# Editing a minibinder against a Streptomyces DUF1684 protein

The surface that the binder covers on this DUF1684 domain-containing protein from Streptomyces is made of strands, loops and a little helix, with aromatic side chains and prolines among charged residues. The binder is a helical protein of 90 residues. All structures and binding outcomes here come from computed models of the complex, and none is measured.

Target sequence: MTSTRPPPRGGRFRGIAATPYDPRWSVPGRFTPYDTGRRSVRVPNADGRERGLALGGELAFELDGRAHTLQVGVEDDGSLWAVFADATSGSTSYRFRFLRPAAPDAEGRTTVDLNRALLPPCAFADHFVCPFPPPGNTLGARVEAGERELR

Starting binder, the initial lead: MTEFEKKFINFLKQFDNKKDVIRFLKAQLGQLEVFISSFDEDEADDLKEQIEMFRDAIDAYALSDDEELDKQYIKKMSKHFKVILEIIKQ

Computed backbone of the complex, before any changes:
């Protein structure tokens, strides 16, 4: 059973609580770029400031037969990135997590592997520069996969 | 040693082991690369350069098992990380 407690006081992190790999959390995804290319969305950052977040499109996938989407950025090498929250955020997972799917093929196909969700630096200290999830990036599912919280 | 360097070193000491330090630093790299796309070309080039130097120091740290080299690589990490944060936070 993984701990939901904050990092131990006294200056030591005891490690990252992660869920064991489960193939059910690796699903096909479909990327659709925005009609206008990139959009800059102003989002709060963990240090209390708003900054632009450059998004390139929408990543669609299904979990247990239910449709979900994430607004994602596109890196120079074509790989995708998303910052997201889900139904576990703030309880059994940190407030938001980071995902980096592989570059989609010519038809927009990629894999959404939530086993690879990562804790952002802000899970370790509040003053790091991390964007909060943009509108639409709070999944209505309990994502009990990937890195969850510090133990 | 600078104030930033002291804070950086003390933060890294909060981890139980080197593997967790490296995991944190690589996650930090991935997050920092997200910000490149949010900057104008000139600032993005400066940020890319600093992130590359930060990555190189992390990779060298990951391959080292010498305490004195570890200290040198951590110092190098802190130098580039400070500049990265200055660019992003302005």
């Amino acid at each position: 059973m993984t701990s939901t407690r904050p990092p131990p006081r006294g200056g030591r992190f005891r490690g990252i609580a992660a869920t064991p790999y489960d193939p059910r959390w690796s699903v096909p995804g479909r990327f659709t770029p925005y009609d206008t290319g990139r959009r800059s969305v102003r989002v709060p950052n963990a240090d209390g400031r708003e900054r632009g977040l450059a998004l390139g499109g929408e990543l669609a996938f299904e979990l247990d037969g239910r449709a979900h989407t994430l607004q994602v950025g596109v890196e120079d090498d074509g790989s995708l990135w998303a910052v997201f929250a889900d139904a576990t955020s703030g309880s059994t997972s940190y407030r938001f997590r980071f995902l980096r799917p592989a570059a989609p093929d010519a038809e927009g196909r990629t894999t959404v592997d939530l086993n690879r969700a990562l804790l952002p630096p802000c899970a370790f200290a509040d003053h790091f520069v991390c964007p909060f999830p943009p509108p639409g990036n709070t999944l209505g599912a309990r994502v009990e996969a990937g890195e969850r919280e510090l133990r | 040693m600078t104030e930033f360097e002291k804070k950086f070193i003390n933060f890294l000491k909060q981890f139980d082991n080197k593997k967790d330090v490296i995991r944190f630093l690589k996650a930090q790299l991935g997050q920092l690369e997200v910000f490149i796309s949010s900057f104008d070309e000139d600032e993005a080039d400066d940020l890319k350069e600093q992130i590359e130097m930060f990555r190189d120091a992390i990779d060298a740290y990951a391959l080292s098992d010498d305490e004195e080299l570890d200290k040198q690589y951590i110092k190098k990490m802190s130098k580039h990380f400070k500049v990265i944060l200055e660019i992003i936070k302005q």

## 1. Gln14Thr

Binder Gln14, in the loop after helix 1, lies against target Gly11 and Phe13 and forms a backbone-to-backbone hydrogen bond with the latter. Compared with the current lead, the Gln14Thr variant is predicted to bind more weakly. It has no reliable placement on the target; a branched threonine may suit this backbone pairing poorly.

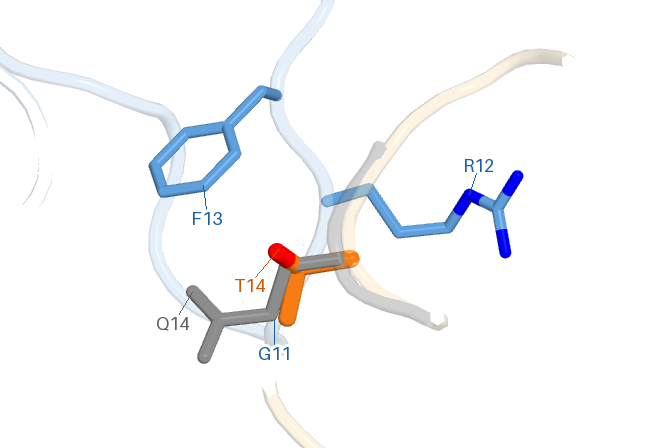
Gln14Thr, overlaid on the earlier pose near target Gly11, Arg12 and Phe13, with the old side chain gray, the new orange and target residues blue. Here and below, any dashes link polar atoms that lie close in one sampled model; the discussion ignores those that don't recur across predictions.

## 2. Gln14Trp

Tryptophan replaces the same glutamine beside target Gly11 and Phe13. This edit yields a looser predicted binder. Again the pose is uncertain, so contacts offer no explanation, although the loop may prefer a slender, flexible residue.

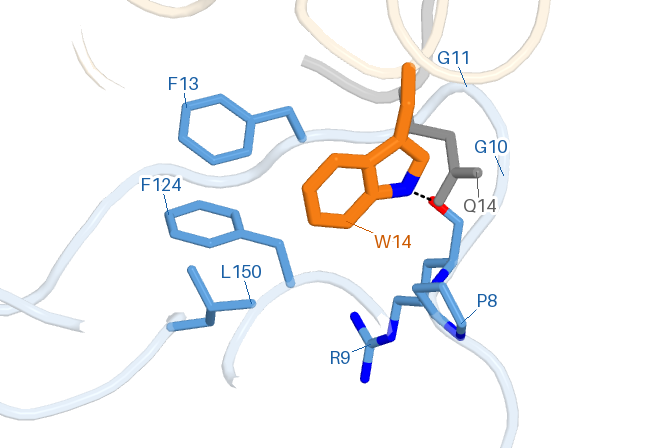
Gln14Trp near target Gly11, Phe13 and Phe124.

## 3. Gln31Asn

Binder Gln31, in helix 2, rests on target Phe98 and Pro121. With Gln31Asn, predicted affinity stays about level, and the lead is unchanged. The shorter amide keeps both contacts, adds target Cys130 and hydrogen-bonds to the Val129 backbone. Losses elsewhere, including binder Lys48's salt bridge to target Asp76, may offset this.

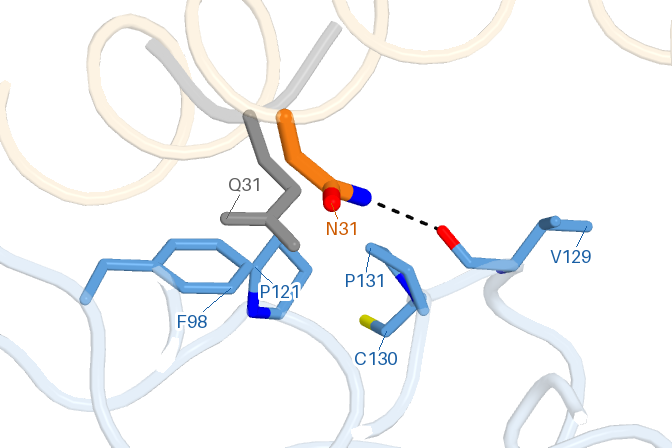
Gln31Asn among target Phe98, Pro121, Val129 and Cys130.

## 4. Val34Ile

Binder Val34, further along helix 2, sits on target Trp81. The Val34Ile variant and the current lead are expected to bind about equally. Isoleucine also reaches target Leu53, Phe98 and Pro131, but valine may already supply the nonpolar contact that matters.

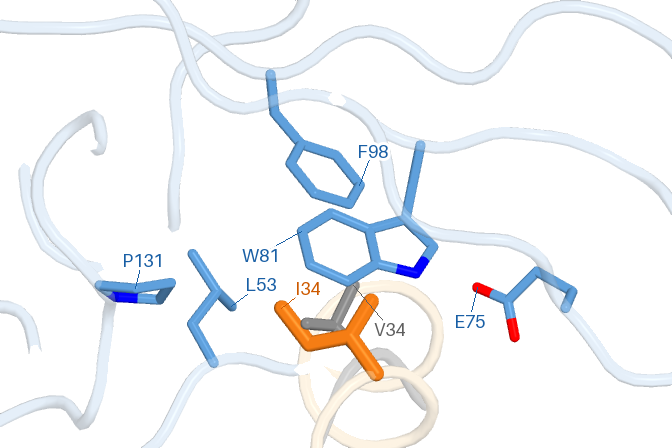
Val34Ile among target Leu53, Trp81, Phe98 and Pro131.

## 5. Phe8Asn and Gly30Leu

Binder Phe8, in helix 1, has no consistent target contact, while Gly30, in helix 2, only grazes target Phe98 and Arg100. Together, the edits yield a far tighter predicted binder, which becomes the lead.

Asn8 hydrogen-bonds to target His127, which binder Phe4, Lys7 and Phe11 now also touch. Leu30 lies against target Arg100, although binder Glu33 loses its salt bridge there. Leucine plausibly fills empty space and steadies the helix, but neither edit can be credited separately.

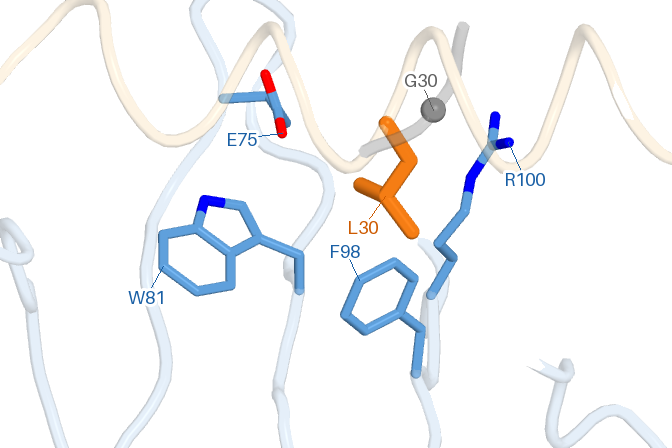
Gly30Leu near target Trp81, Phe98 and Arg100.

## 6. Gln31Asn in the new background

Binder Gln31 now touches target Phe98, Pro121 and Cys130 and hydrogen-bonds to the Val129 backbone. With asparagine here, predicted affinity increases, and the edit is carried forward.

Asn31 has the same partners. Elsewhere, binder Phe35 and Lys89 gain contact with target Pro131 and Val129, respectively, while Asn8's hydrogen bond and other contacts with target His127 disappear. The shorter residue may let the helix settle differently; given trial 3, its benefit seems to depend on context.

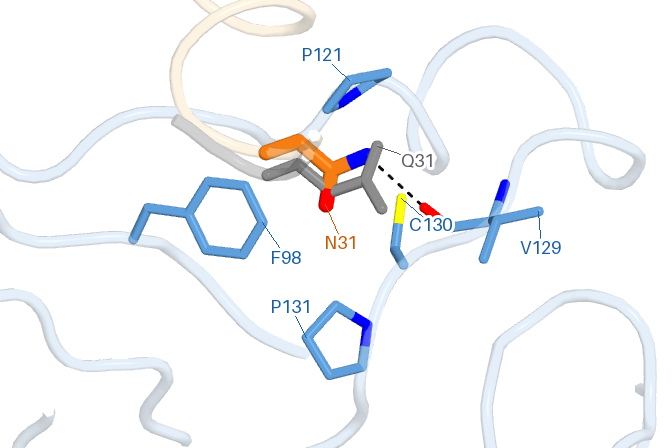
Gln31Asn beside target Phe98, Pro121, Val129 and Cys130.

## 7. Phe11Asn and Gln28Gly

Binder Phe11, in helix 1, nestles among target Phe13, Phe124 and Phe128; Gln28, in helix 2, touches target Pro121. Against the current lead, the double variant is predicted to bind more weakly.

Both new residues scarcely reach the target, and binder Gln14 loses its backbone bond to target Phe13. New polar contacts, including a salt bridge from binder Lys7 to target Asp126, apparently cannot replace the lost packing. Either edit could be responsible.

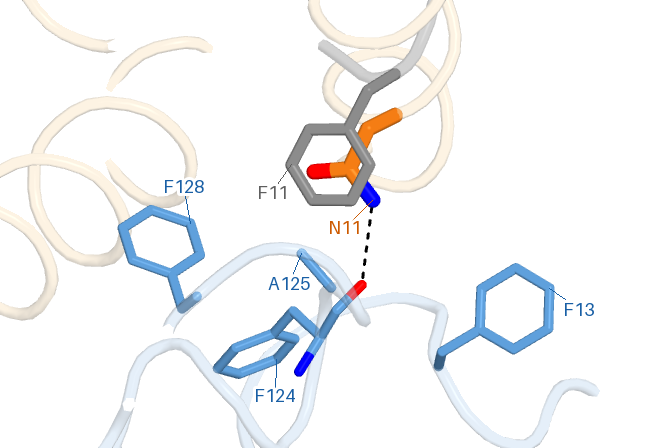
Phe11Asn near target Phe13, Phe124, Ala125 and Phe128.

## 8. Phe35Leu

Binder Phe35, late in helix 2, leans on target Val129 and Pro131. Phe35Leu yields a tighter binder in the prediction and joins the lead. Leucine retains both partners, while binder Ser37 gains contact with target Ala54 and Trp81 and a hydrogen bond to the Ala54 backbone. Less bulk may let the helix end approach these strands.

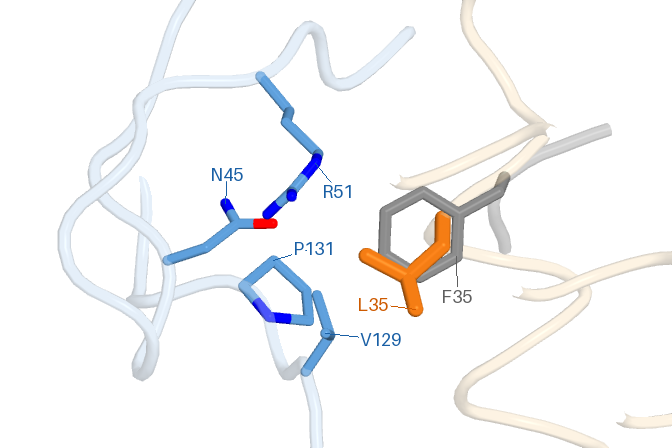
Phe35Leu near target Val129 and Pro131.

## 9. Asp16Glu

Binder Asp16, in the first loop, forms a salt bridge with target Arg12. With Asp16Glu, affinity is expected to stay about the same, and aspartate remains. Glutamate loses the bridge and merely brushes target Phe13 and Arg14, suggesting that this charge pair contributes little.

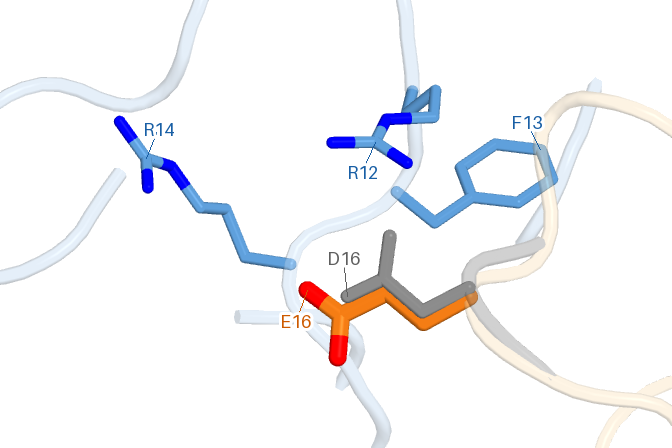
Asp16Glu beside target Arg12, Phe13 and Arg14.

## 10. Phe15Glu

Neighboring binder Phe15 contacts target Phe13 and Phe124. Relative to the current lead, Phe15Glu is predicted to bind far more weakly. No dependable pose emerges. The likely cost is exchanging a ring for a charge that is unfavorable to bury among aromatics.

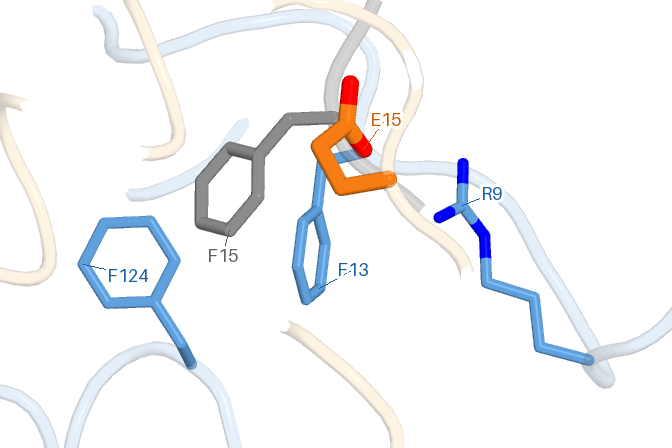
Phe15Glu, overlaid on the earlier pose near target Phe13 and Phe124.

## 11. Val34Ile in the new background

Binder Val34 still rests on target Trp81. Val34Ile yields a binder modelled as roughly equivalent to the current lead, which keeps valine. Isoleucine adds target Val83 and Phe98, again suggesting room for an extra carbon but little reward for it.

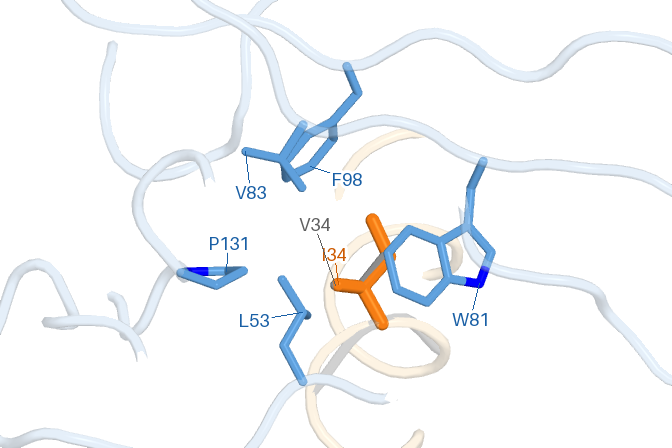
Val34Ile among target Trp81, Val83 and Phe98.

## 12. Phe11Arg

Binder Phe11 lies against target Phe13, Phe124, Ala125 and Phe128. With Phe11Arg, predicted affinity falls sharply. Arginine only skims target Phe124 and Ala125, while binder Gln14 and Phe24 lose their packing against target Phe13 and Pro121, respectively. As trial 7 hinted, this aromatic cluster seems poorly suited to a polar residue.

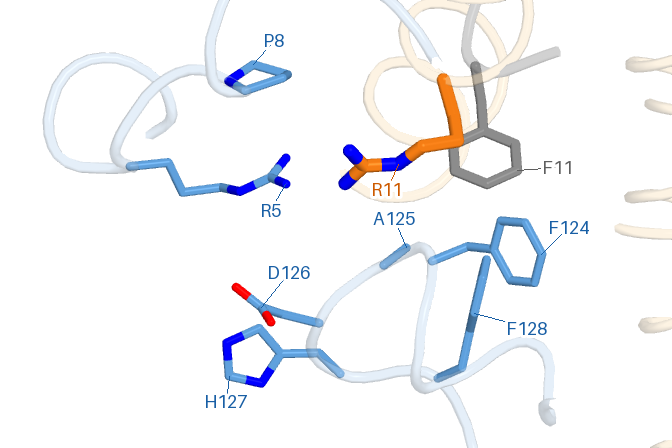
Phe11Arg near target Phe124, Ala125 and Phe128.

## 13. Asn10Ile and Phe24Trp

Binder Asn10, in helix 1, makes no lasting target contact; Phe24, in helix 2, meets target Pro121, Phe124 and Phe128. This variant and the current lead are predicted to bind similarly, and neither edit is kept. Ile10 likewise has no regular partner, and Trp24 keeps all three, so the site appears to tolerate a larger ring.

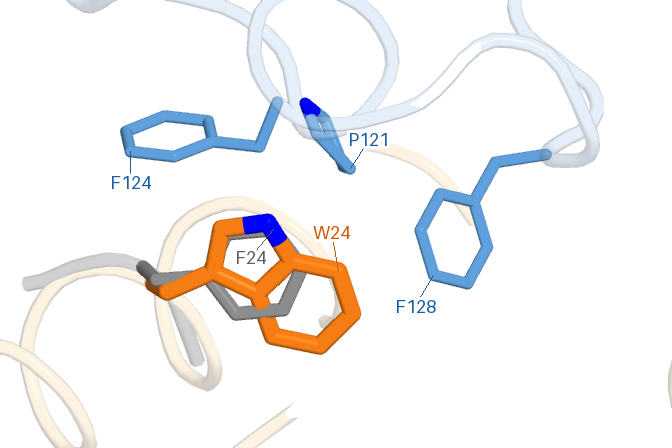
Phe24Trp against target Pro121, Phe124 and Phe128.

## 14. Gln28Phe

Binder Gln28 rests against target Pro121. Gln28Phe yields a looser predicted binder. The ring keeps that contact and adds target Phe128, so the contacts alone do not explain the decline; its rigid bulk may crowd the site.

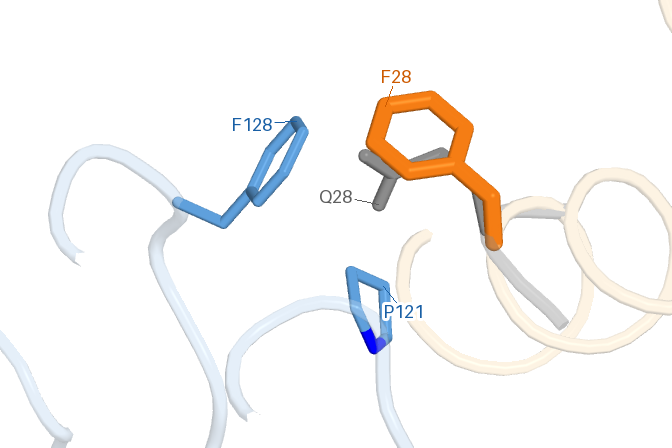
Gln28Phe beside target Pro121 and Phe128.

## 15. Val34Ser

Serine replaces binder Val34 over target Trp81. With this edit, predicted affinity drops steeply. Ser34 still touches Trp81, but binder Ser37 no longer does, and Leu35 and Lys7 lose target Pro131 and His127, respectively. A small polar residue probably lacks the nonpolar surface that valine and isoleucine both provide.

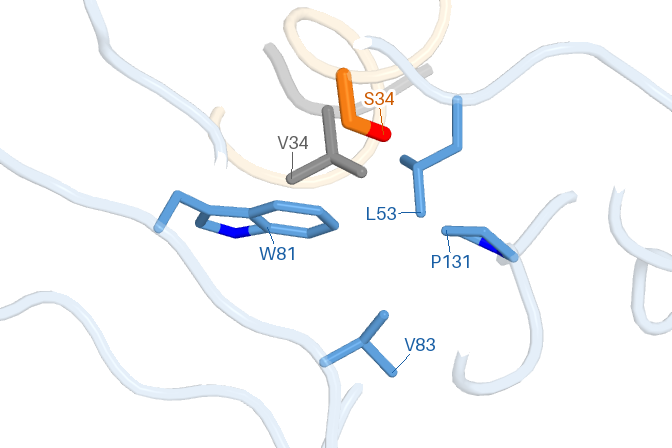
Val34Ser near target Leu53, Trp81, Val83 and Pro131.

## What the target favors

The best design comes from trial 8 and carries Phe8Asn, Gly30Leu, Gln31Asn and Phe35Leu. It is predicted to bind far better than the start, with a confidently modelled interface.

Final sequence: MTEFEKKNINFLKQFDNKKDVIRFLKAQLLNLEVLISSFDEDEADDLKEQIEMFRDAIDAYALSDDEELDKQYIKKMSKHFKVILEIIKQ

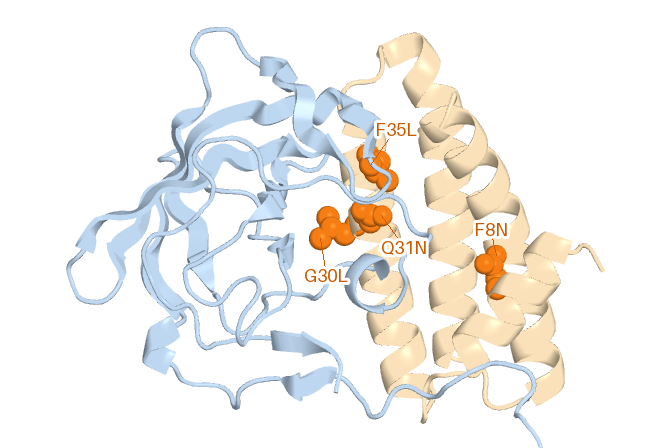
The final complex, with the target pale blue, the binder pale orange and side chains that differ from the start as orange spheres.

The predictions favor aromatic residues at binder positions 11, 15 and 24, facing the target's cluster of Phe13, Phe124 and Phe128. Along helix 2, they favor moderate size: valine or isoleucine at 34 over target Trp81, and leucine at 35 against target Val129 and Pro131. Leucine at 30, introduced together with Asn8, covers target Trp81, Phe98 and Arg100. In that background, asparagine is preferred at 31, where it hydrogen-bonds to the target's Val129 backbone.

The models also favor retaining binder Gln14 beside target Phe13 and Gln28 beside target Pro121. They argue against arginine at 11, glutamate at 15, serine at 34, threonine or tryptophan at 14, and phenylalanine at 28.